Tuning a minibinder against a VPLPA-CTERM sorting domain-containing protein

The target is a VPLPA-CTERM sorting domain-containing protein from Paenirhodobacter sp., possibly just one domain of it. Its site is a set of beta strands and nearby loops, where a 93-residue minibinder pairs its third strand with a target strand and rests its second helix alongside. All structures and outcomes here are computed predictions, and none comes from an assay.

Target sequence: MKSLTAAVVMIGLMSGGAQAATVFADNFDADRTGAKRDFDRFLQFTVSDGTVDYMRQGTYKLSCAGGKGGCVDLDGSTLDAGVMTSTAFALTKGATYTINFDLAGNGRVKSSDSVSFGITGGLFDGAVNAIAWNQLFQTYTYSFVAARTGRESFFIGTEGGDYFGPLLDNVLISESNVPTAAPELPSVPLPATLPLLAGGIAAAGLLRRRKS

Starting binder: MTTTFNYIYKGKKPEDRVPIRATLDDDGNSVLMMIVPKSLKGKQAEIMSPFIRKVEDYIKEKSKEDPNSEEVRRARAILSFLYAVREIFRANQ

A model of the two together, with the target as the first chain:
Amino acid sequence: MKSLTAAVVMIGLMSGGAQAATVFADNFDADRTGAKRDFDRFLQFTVSDGTVDYMRQGTYKLSCAGGKGGCVDLDGSTLDAGVMTSTAFALTKGATYTINFDLAGNGRVKSSDSVSFGITGGLFDGAVNAIAWNQLFQTYTYSFVAARTGRESFFIGTEGGDYFGPLLDNVLISESNVPTAAPELPSVPLPATLPLLAGGIAAAGLLRRRKS
Amino acid sequence: MTTTFNYIYKGKKPEDRVPIRATLDDDGNSVLMMIVPKSLKGKQAEIMSPFIRKVEDYIKEKSKEDPNSEEVRRARAILSFLYAVREIFRANQ
């Protein structure tokens, strides 16, 4: 039962009074003792739309982040790269979130890769383009303000198709309850927008007439 | 209209470079992007501080021209967001 690890991730929500809390974390160290091609039994992720490979330090003479543990090759050993989708976590409208993950190049073929990622429900979409094949691990950080409250998941995948995807490690998503300007645009247009613009134009016209 | 601030943090060594970008789109969504080399992992709050000062300085200069301009209003929204993000890193470090 993979849900036991998800309960540990929820500990961050119990940090009452803290300015930041972890809402999801996965270092991919506990998923399996050995590497496995086309692996789909991750403790905290499901794989869809293709395959990924589970990697351990030293697989194909490649390193995982920190030179230890596990990581993920985002393009598995089939023609279609899989999409990794995490177990769900709670987001609060108006709270600020930071997405962190480590990416390295594929380390095997001299071609660049691209990754698409985000938070489900339309809360965030991003991409990392032109990841050099020999790029060592770097931490990619993206922050956003949640536009609504709900349970959502982190997702990530590469364009795929050549068996050699970028390496993923150390997913960490953190929350702050420090208020920011939330994206509060209504789904219904504000009815006063046109009268305000018309009023401004009319006022400017009256001033011009009086000055002449 | 998308408002964008870009910055490259430069640490002591040539490889200690962190590109940072903050955007505000037409719908009021703020996004930060930052790419942190291994050597600077854990220093994100320190890395953000000079970027935040760049935005603060922009607001000061544009406010001399028109403190109520759309440019100033949007930069203030980005600044508030950047403060919240920096606090995440301060709490985690």

At the outset, binder Leu32, Met34 and Val36 make backbone hydrogen bonds with target Ser143, Thr141 and Thr139, respectively. Each variant is built on the working design, the best so far, and compared with it.

The first variant combines L32T, S80H and E87I, and is expected to hurt badly. Binder Leu32 originally lies against target Ser143, while helix residues Ser80 and Glu87 have no stable contacts. The variant has no reliable binding pose. Threonine may cover the target strand less well than leucine, but the mutations cannot be separated.

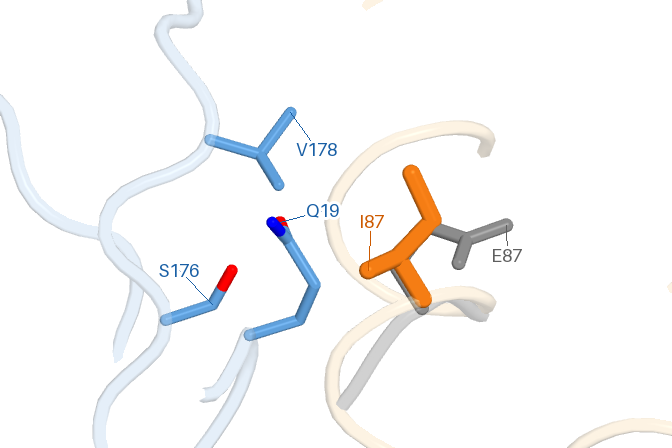
E87I near target Gln19, Ser176 and Val178, with the variant overlaid on the earlier pose, the old side chain gray, the new one orange and target residues blue. Each close-up shows one of several predicted models, with close polar atoms joined by dashes; the text counts only contacts that most of the models share.

M33Q, in the binder's pairing strand, is expected to make little difference. Glutamine leans on target Tyr142 as methionine does, the pose shifts, and binder Ile88 picks up target Tyr97. In this background, a polar side chain of similar length seems able to stand in. The working design keeps methionine.

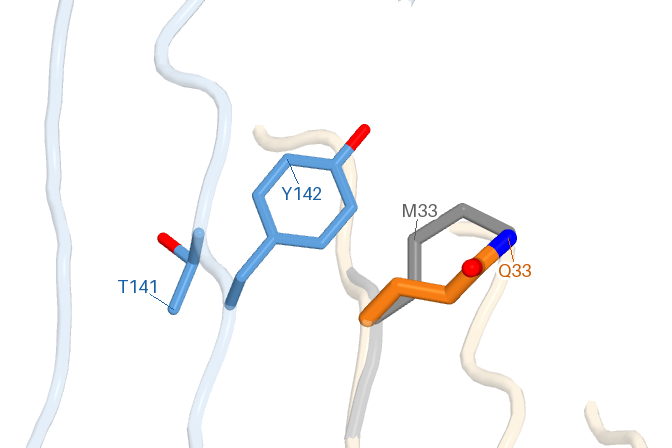
M33Q beside target Thr141 and Tyr142, with the old binder overlaid on the new pose.

Together, S30Q, V31I and A91E are expected to hurt severely. Beforehand, binder Ser30 only grazes target residues 143 to 145, Val31 meets target Phe124, and Ala91 on the helix sits against target Gln19 and Ala20. Afterward, the binder cannot be placed with confidence. Every replacement is larger and one adds charge, so crowding or a poorly accommodated glutamate could be responsible.

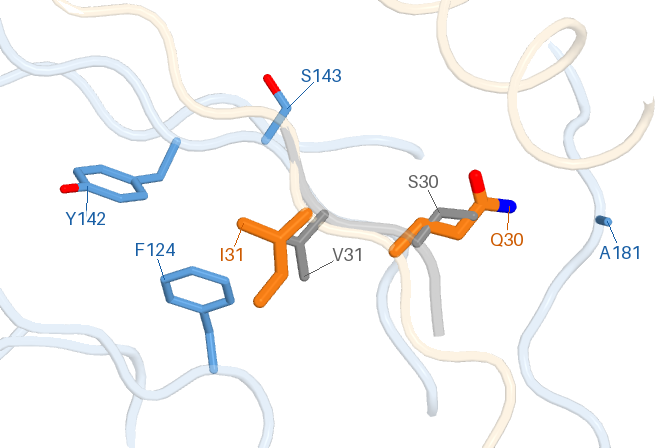
S30Q and V31I overlaid on the earlier pose, with target Phe124, Tyr142, Ser143 and Ala181.

I35H is expected to hurt. The binder's strand isoleucine lies across target Gln138 and Tyr140. Histidine keeps Tyr140 and hydrogen bonds to Tyr142, but gives up Gln138. As the pose moves, binder Met34, Phe89 and Ala91 lose their packing with target Thr141, Thr98 and Gln19, respectively. The new polar bond apparently does not repay that loss.

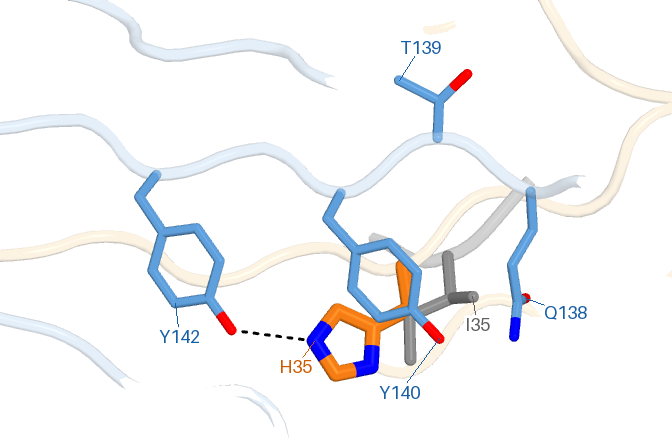
I35H among target Gln138, Thr139, Tyr140 and Tyr142.

The single mutation V36A is expected to hurt a great deal. Binder Val36 pairs with target Thr139 through its backbone, which alanine could also do, yet no dependable pose emerges. Valine favors strand geometry much more than alanine does, so its side chain may hold this end of the strand in shape.

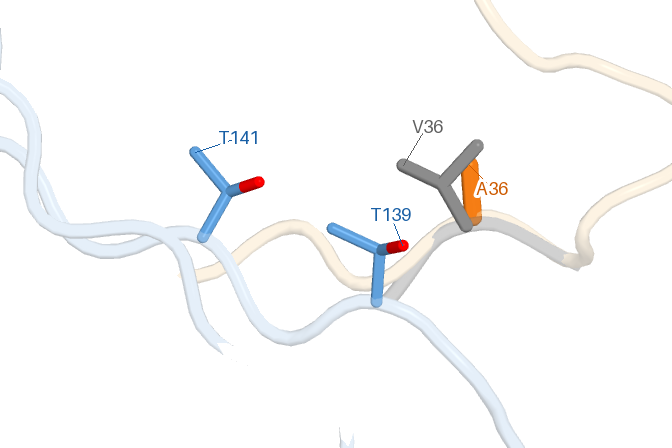
V36A overlaid on the earlier pose, next to target Thr139 and Thr141.

Next come L32V, K41R and V85I, a combination expected to hurt sharply. In the working design, Leu32 on the strand and Val85 on the helix both press on target Ser143, and loop residue Lys41 forms a salt bridge with target Asp102. The variant lacks a trustworthy pose. Each swap preserves chemical class, which suggests that shape matters at one or more of these positions.

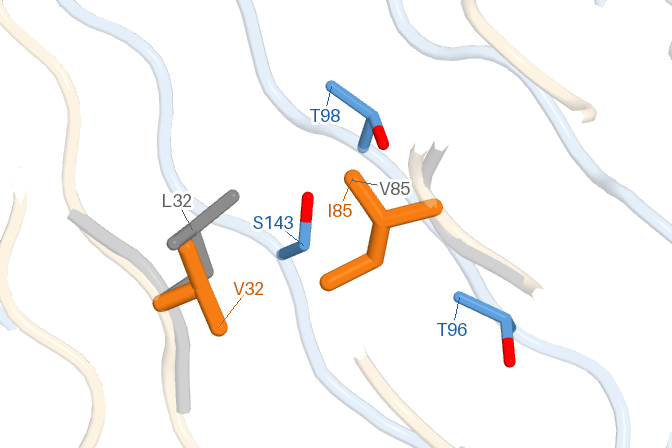
L32V and V85I overlaid on the earlier pose, with target Thr96, Thr98 and Ser143.

Combining I35L, K41R and F81W is also expected to hurt badly. Binder Phe81 normally nestles among target Thr96, Ser143, Phe144 and Val145, and tryptophan may be too big there. However, the variant also alters the binder residues facing target Tyr140 and Asp102, and it yields no firm pose to inspect.

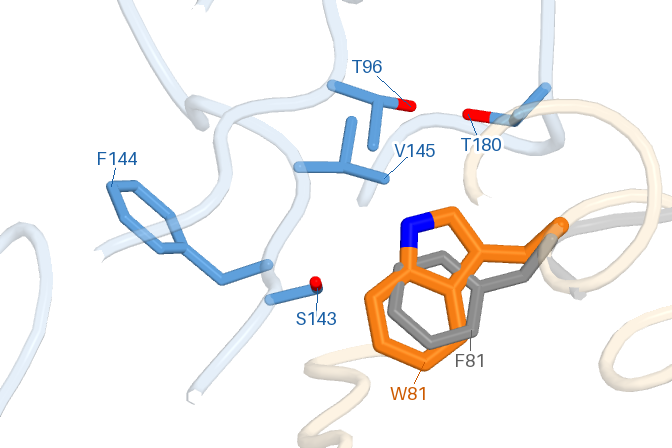
F81W overlaid on the earlier pose, with target Thr96, Ser143, Phe144, Val145 and Thr180.

The variant carrying D27E, Y83K and E87A is expected to help. None of the original binder residues holds a steady contact with the target, and neither does the new Glu27 in a loop or Lys83 on the helix. Ala87 only brushes target Ala18 and Ser176 in a shifted pose. These contacts do not explain the gain or single out a mutation. All three enter the working design.

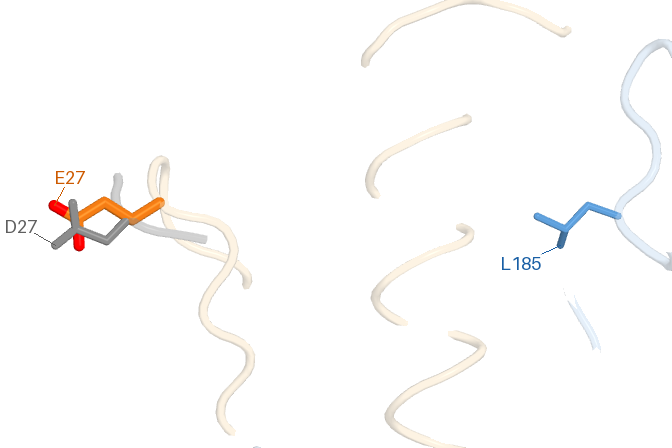
D27E shown with target Leu185.

On that new background, F81Y is expected to hurt severely. The binder's phenylalanine contacts target Thr96 and residues 143 to 145, and merely adding a hydroxyl leaves no reliable pose. The spot probably lacks either room for that group or a hydrogen-bond partner for it. A tight fit would also agree with the tryptophan-containing variant.

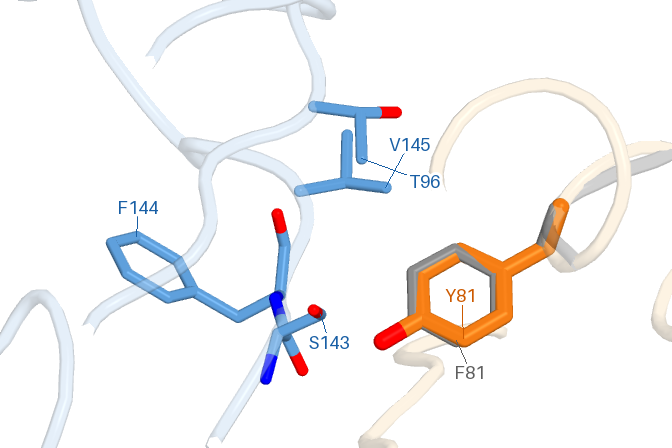
F81Y overlaid on the earlier pose, with target Thr96, Ser143, Phe144 and Val145.

L32F, K41Q and A84L together are expected to hurt greatly. Binder Ala84 sits against target Thr96, with a backbone hydrogen bond to Ser176, so leucine may crowd the helix away. Phenylalanine adds bulk over target Ser143, and glutamine removes the charge that pairs with target Asp102. Any of these could explain why no convincing pose remains.

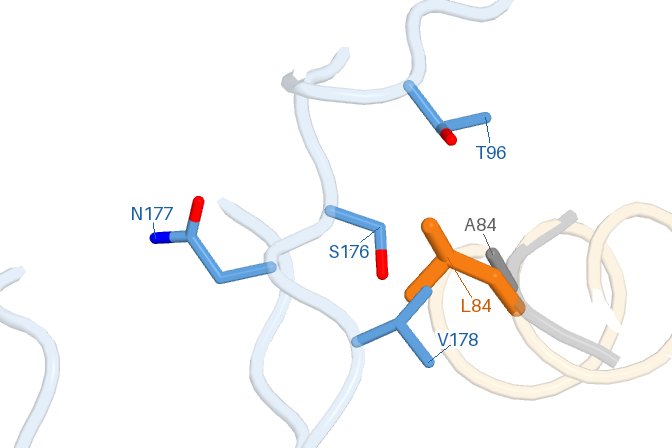
A84L overlaid on the earlier pose, with target Thr96, Ser176, Asn177 and Val178.

S30F, in the binder's pairing strand, is expected to help. Where serine hardly reaches the target, phenylalanine lies against target Val145 and Pro183. The pose adjusts, and binder Ser80 now rests on target Ala181 and hydrogen bonds to its backbone. The ring seems to bridge nonpolar surfaces on the target's strand and loop. Phe30 joins the working design.

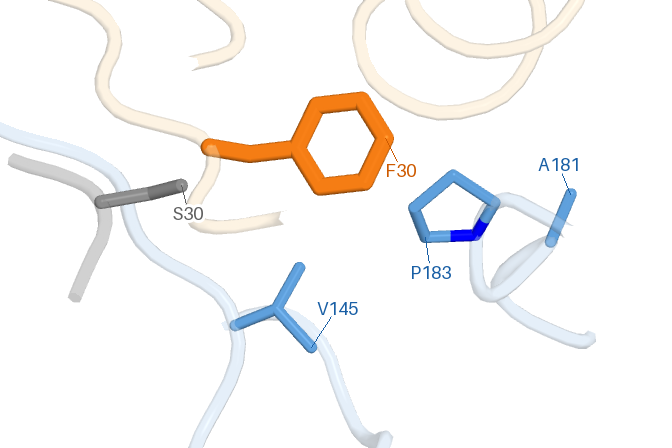
S30F with target Val145, Ala181 and Pro183.

With R73K, predicted binding stays about the same. The binder's helix arginine has no lasting contact, whereas lysine lies against target Glu184, though without a salt bridge. Meanwhile, binder Ser80 loses its packing on target Ala181. These small changes may cancel, and Arg73 stays.

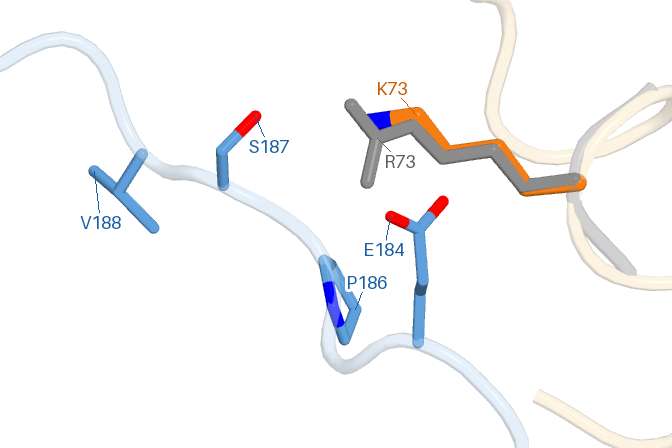
R73K with target Glu184, Pro186, Ser187 and Val188.

A variant with M33Q, E70F and R73I is expected to hurt badly. Binder Gln33 still meets target Tyr142. On the helix, Phe70 settles on target Pro186, which glutamate only skims, and Ile73 makes a faint new contact with target Leu185. The pose shifts, and binder Ser80 stops packing on target Ala181. Extra nonpolar contact evidently does not ensure a gain, but the contacts leave the size of the drop unexplained.

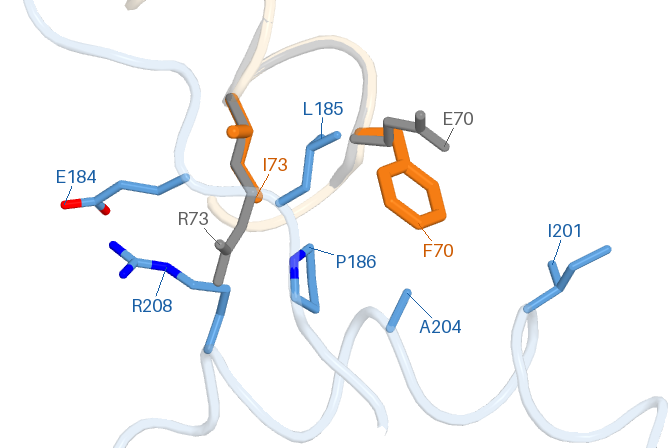
E70F and R73I with target Glu184, Leu185, Pro186, Ile201, Ala204 and Arg208, the old binder overlaid on the new pose.

Back in the binder's pairing strand, F30V is expected to hurt. Valine keeps the contact with target Val145 but no longer reaches Pro183, and binder Ile88 loses target Tyr97. Nonpolar character alone seems insufficient here, since the side chain probably also has to span the gap to the target's loop. The working design retains Phe30.

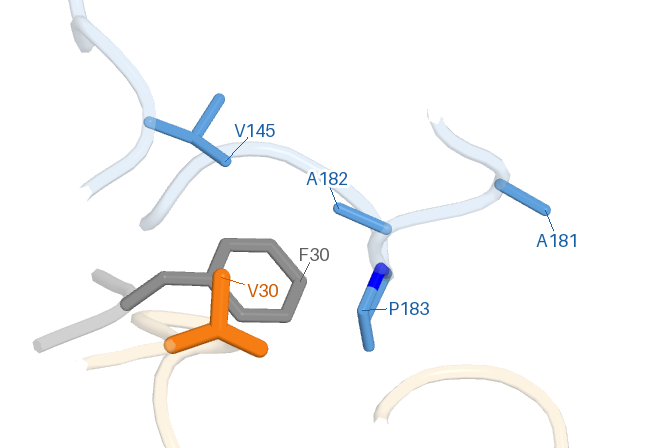
F30V with target Val145, Ala181, Ala182 and Pro183.

M33Q alone, made on the current working design, is expected to hurt severely. This time glutamine loses methionine's contact with target Tyr142, the pose moves, and binder Ser80 again loses its packing on target Ala181. The same mutation is neutral in the starting binder, so the intervening mutations may have produced a pose that depends more on methionine. M33Q could therefore also account for much of the loss seen when it accompanies E70F and R73I.

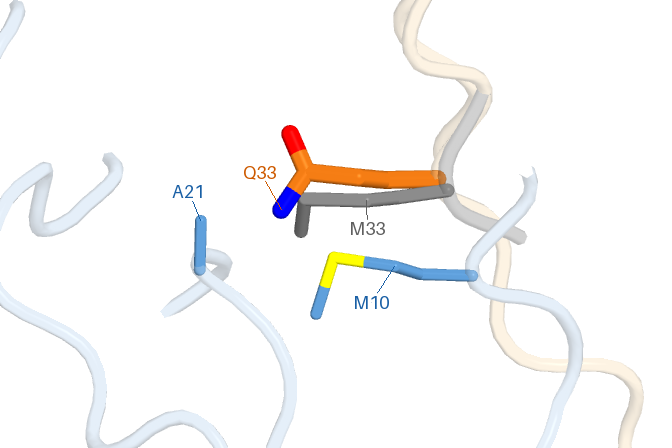
M33Q with target Met10 and Ala21, the old binder overlaid on the new pose.

The best design overall carries D27E, S30F, Y83K and E87A. It is predicted to bind far better than the starting binder, with a confidently modelled interface.

Final binder: MTTTFNYIYKGKKPEDRVPIRATLDDEGNFVLMMIVPKSLKGKQAEIMSPFIRKVEDYIKEKSKEDPNSEEVRRARAILSFLKAVRAIFRANQ

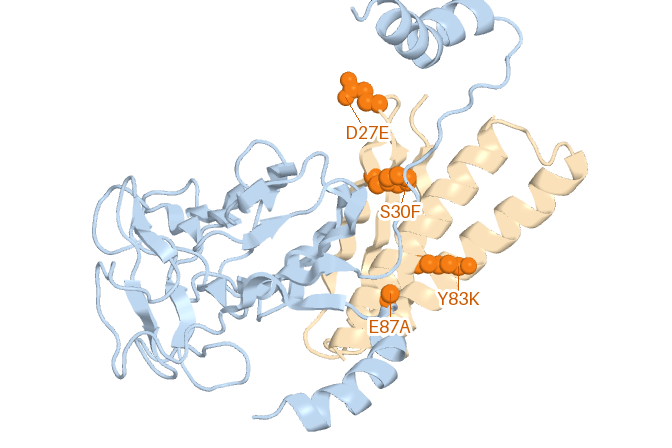
The whole final complex, with the target pale blue, the binder pale orange and the side chains that differ from the start as orange spheres.

Against this target, the predictions favor a binder strand that pairs with target Thr139, Thr141 and Ser143 and carries nonpolar side chains. That means a large ring at binder position 30 to reach target Val145 and Pro183, methionine at 33 against target Tyr142, isoleucine at 35 over target Gln138 and Tyr140, and a strand-forming valine at 36. On the binder's helix, they favor phenylalanine at 81, with Ile88 and Phe89 covering the area around target Thr98. Binder Leu32, the small Ala84 and the salt bridge from Lys41 to target Asp102 also look worth keeping, though they are only ever changed alongside other mutations. The predictions disfavor polar replacements at 33 and 35 in the strand, anything larger than phenylalanine at 81, and smaller side chains at 30 or 36. The preference at 33 appears only in the improved binder, so a mutation tolerated in one background needs checking again in the next.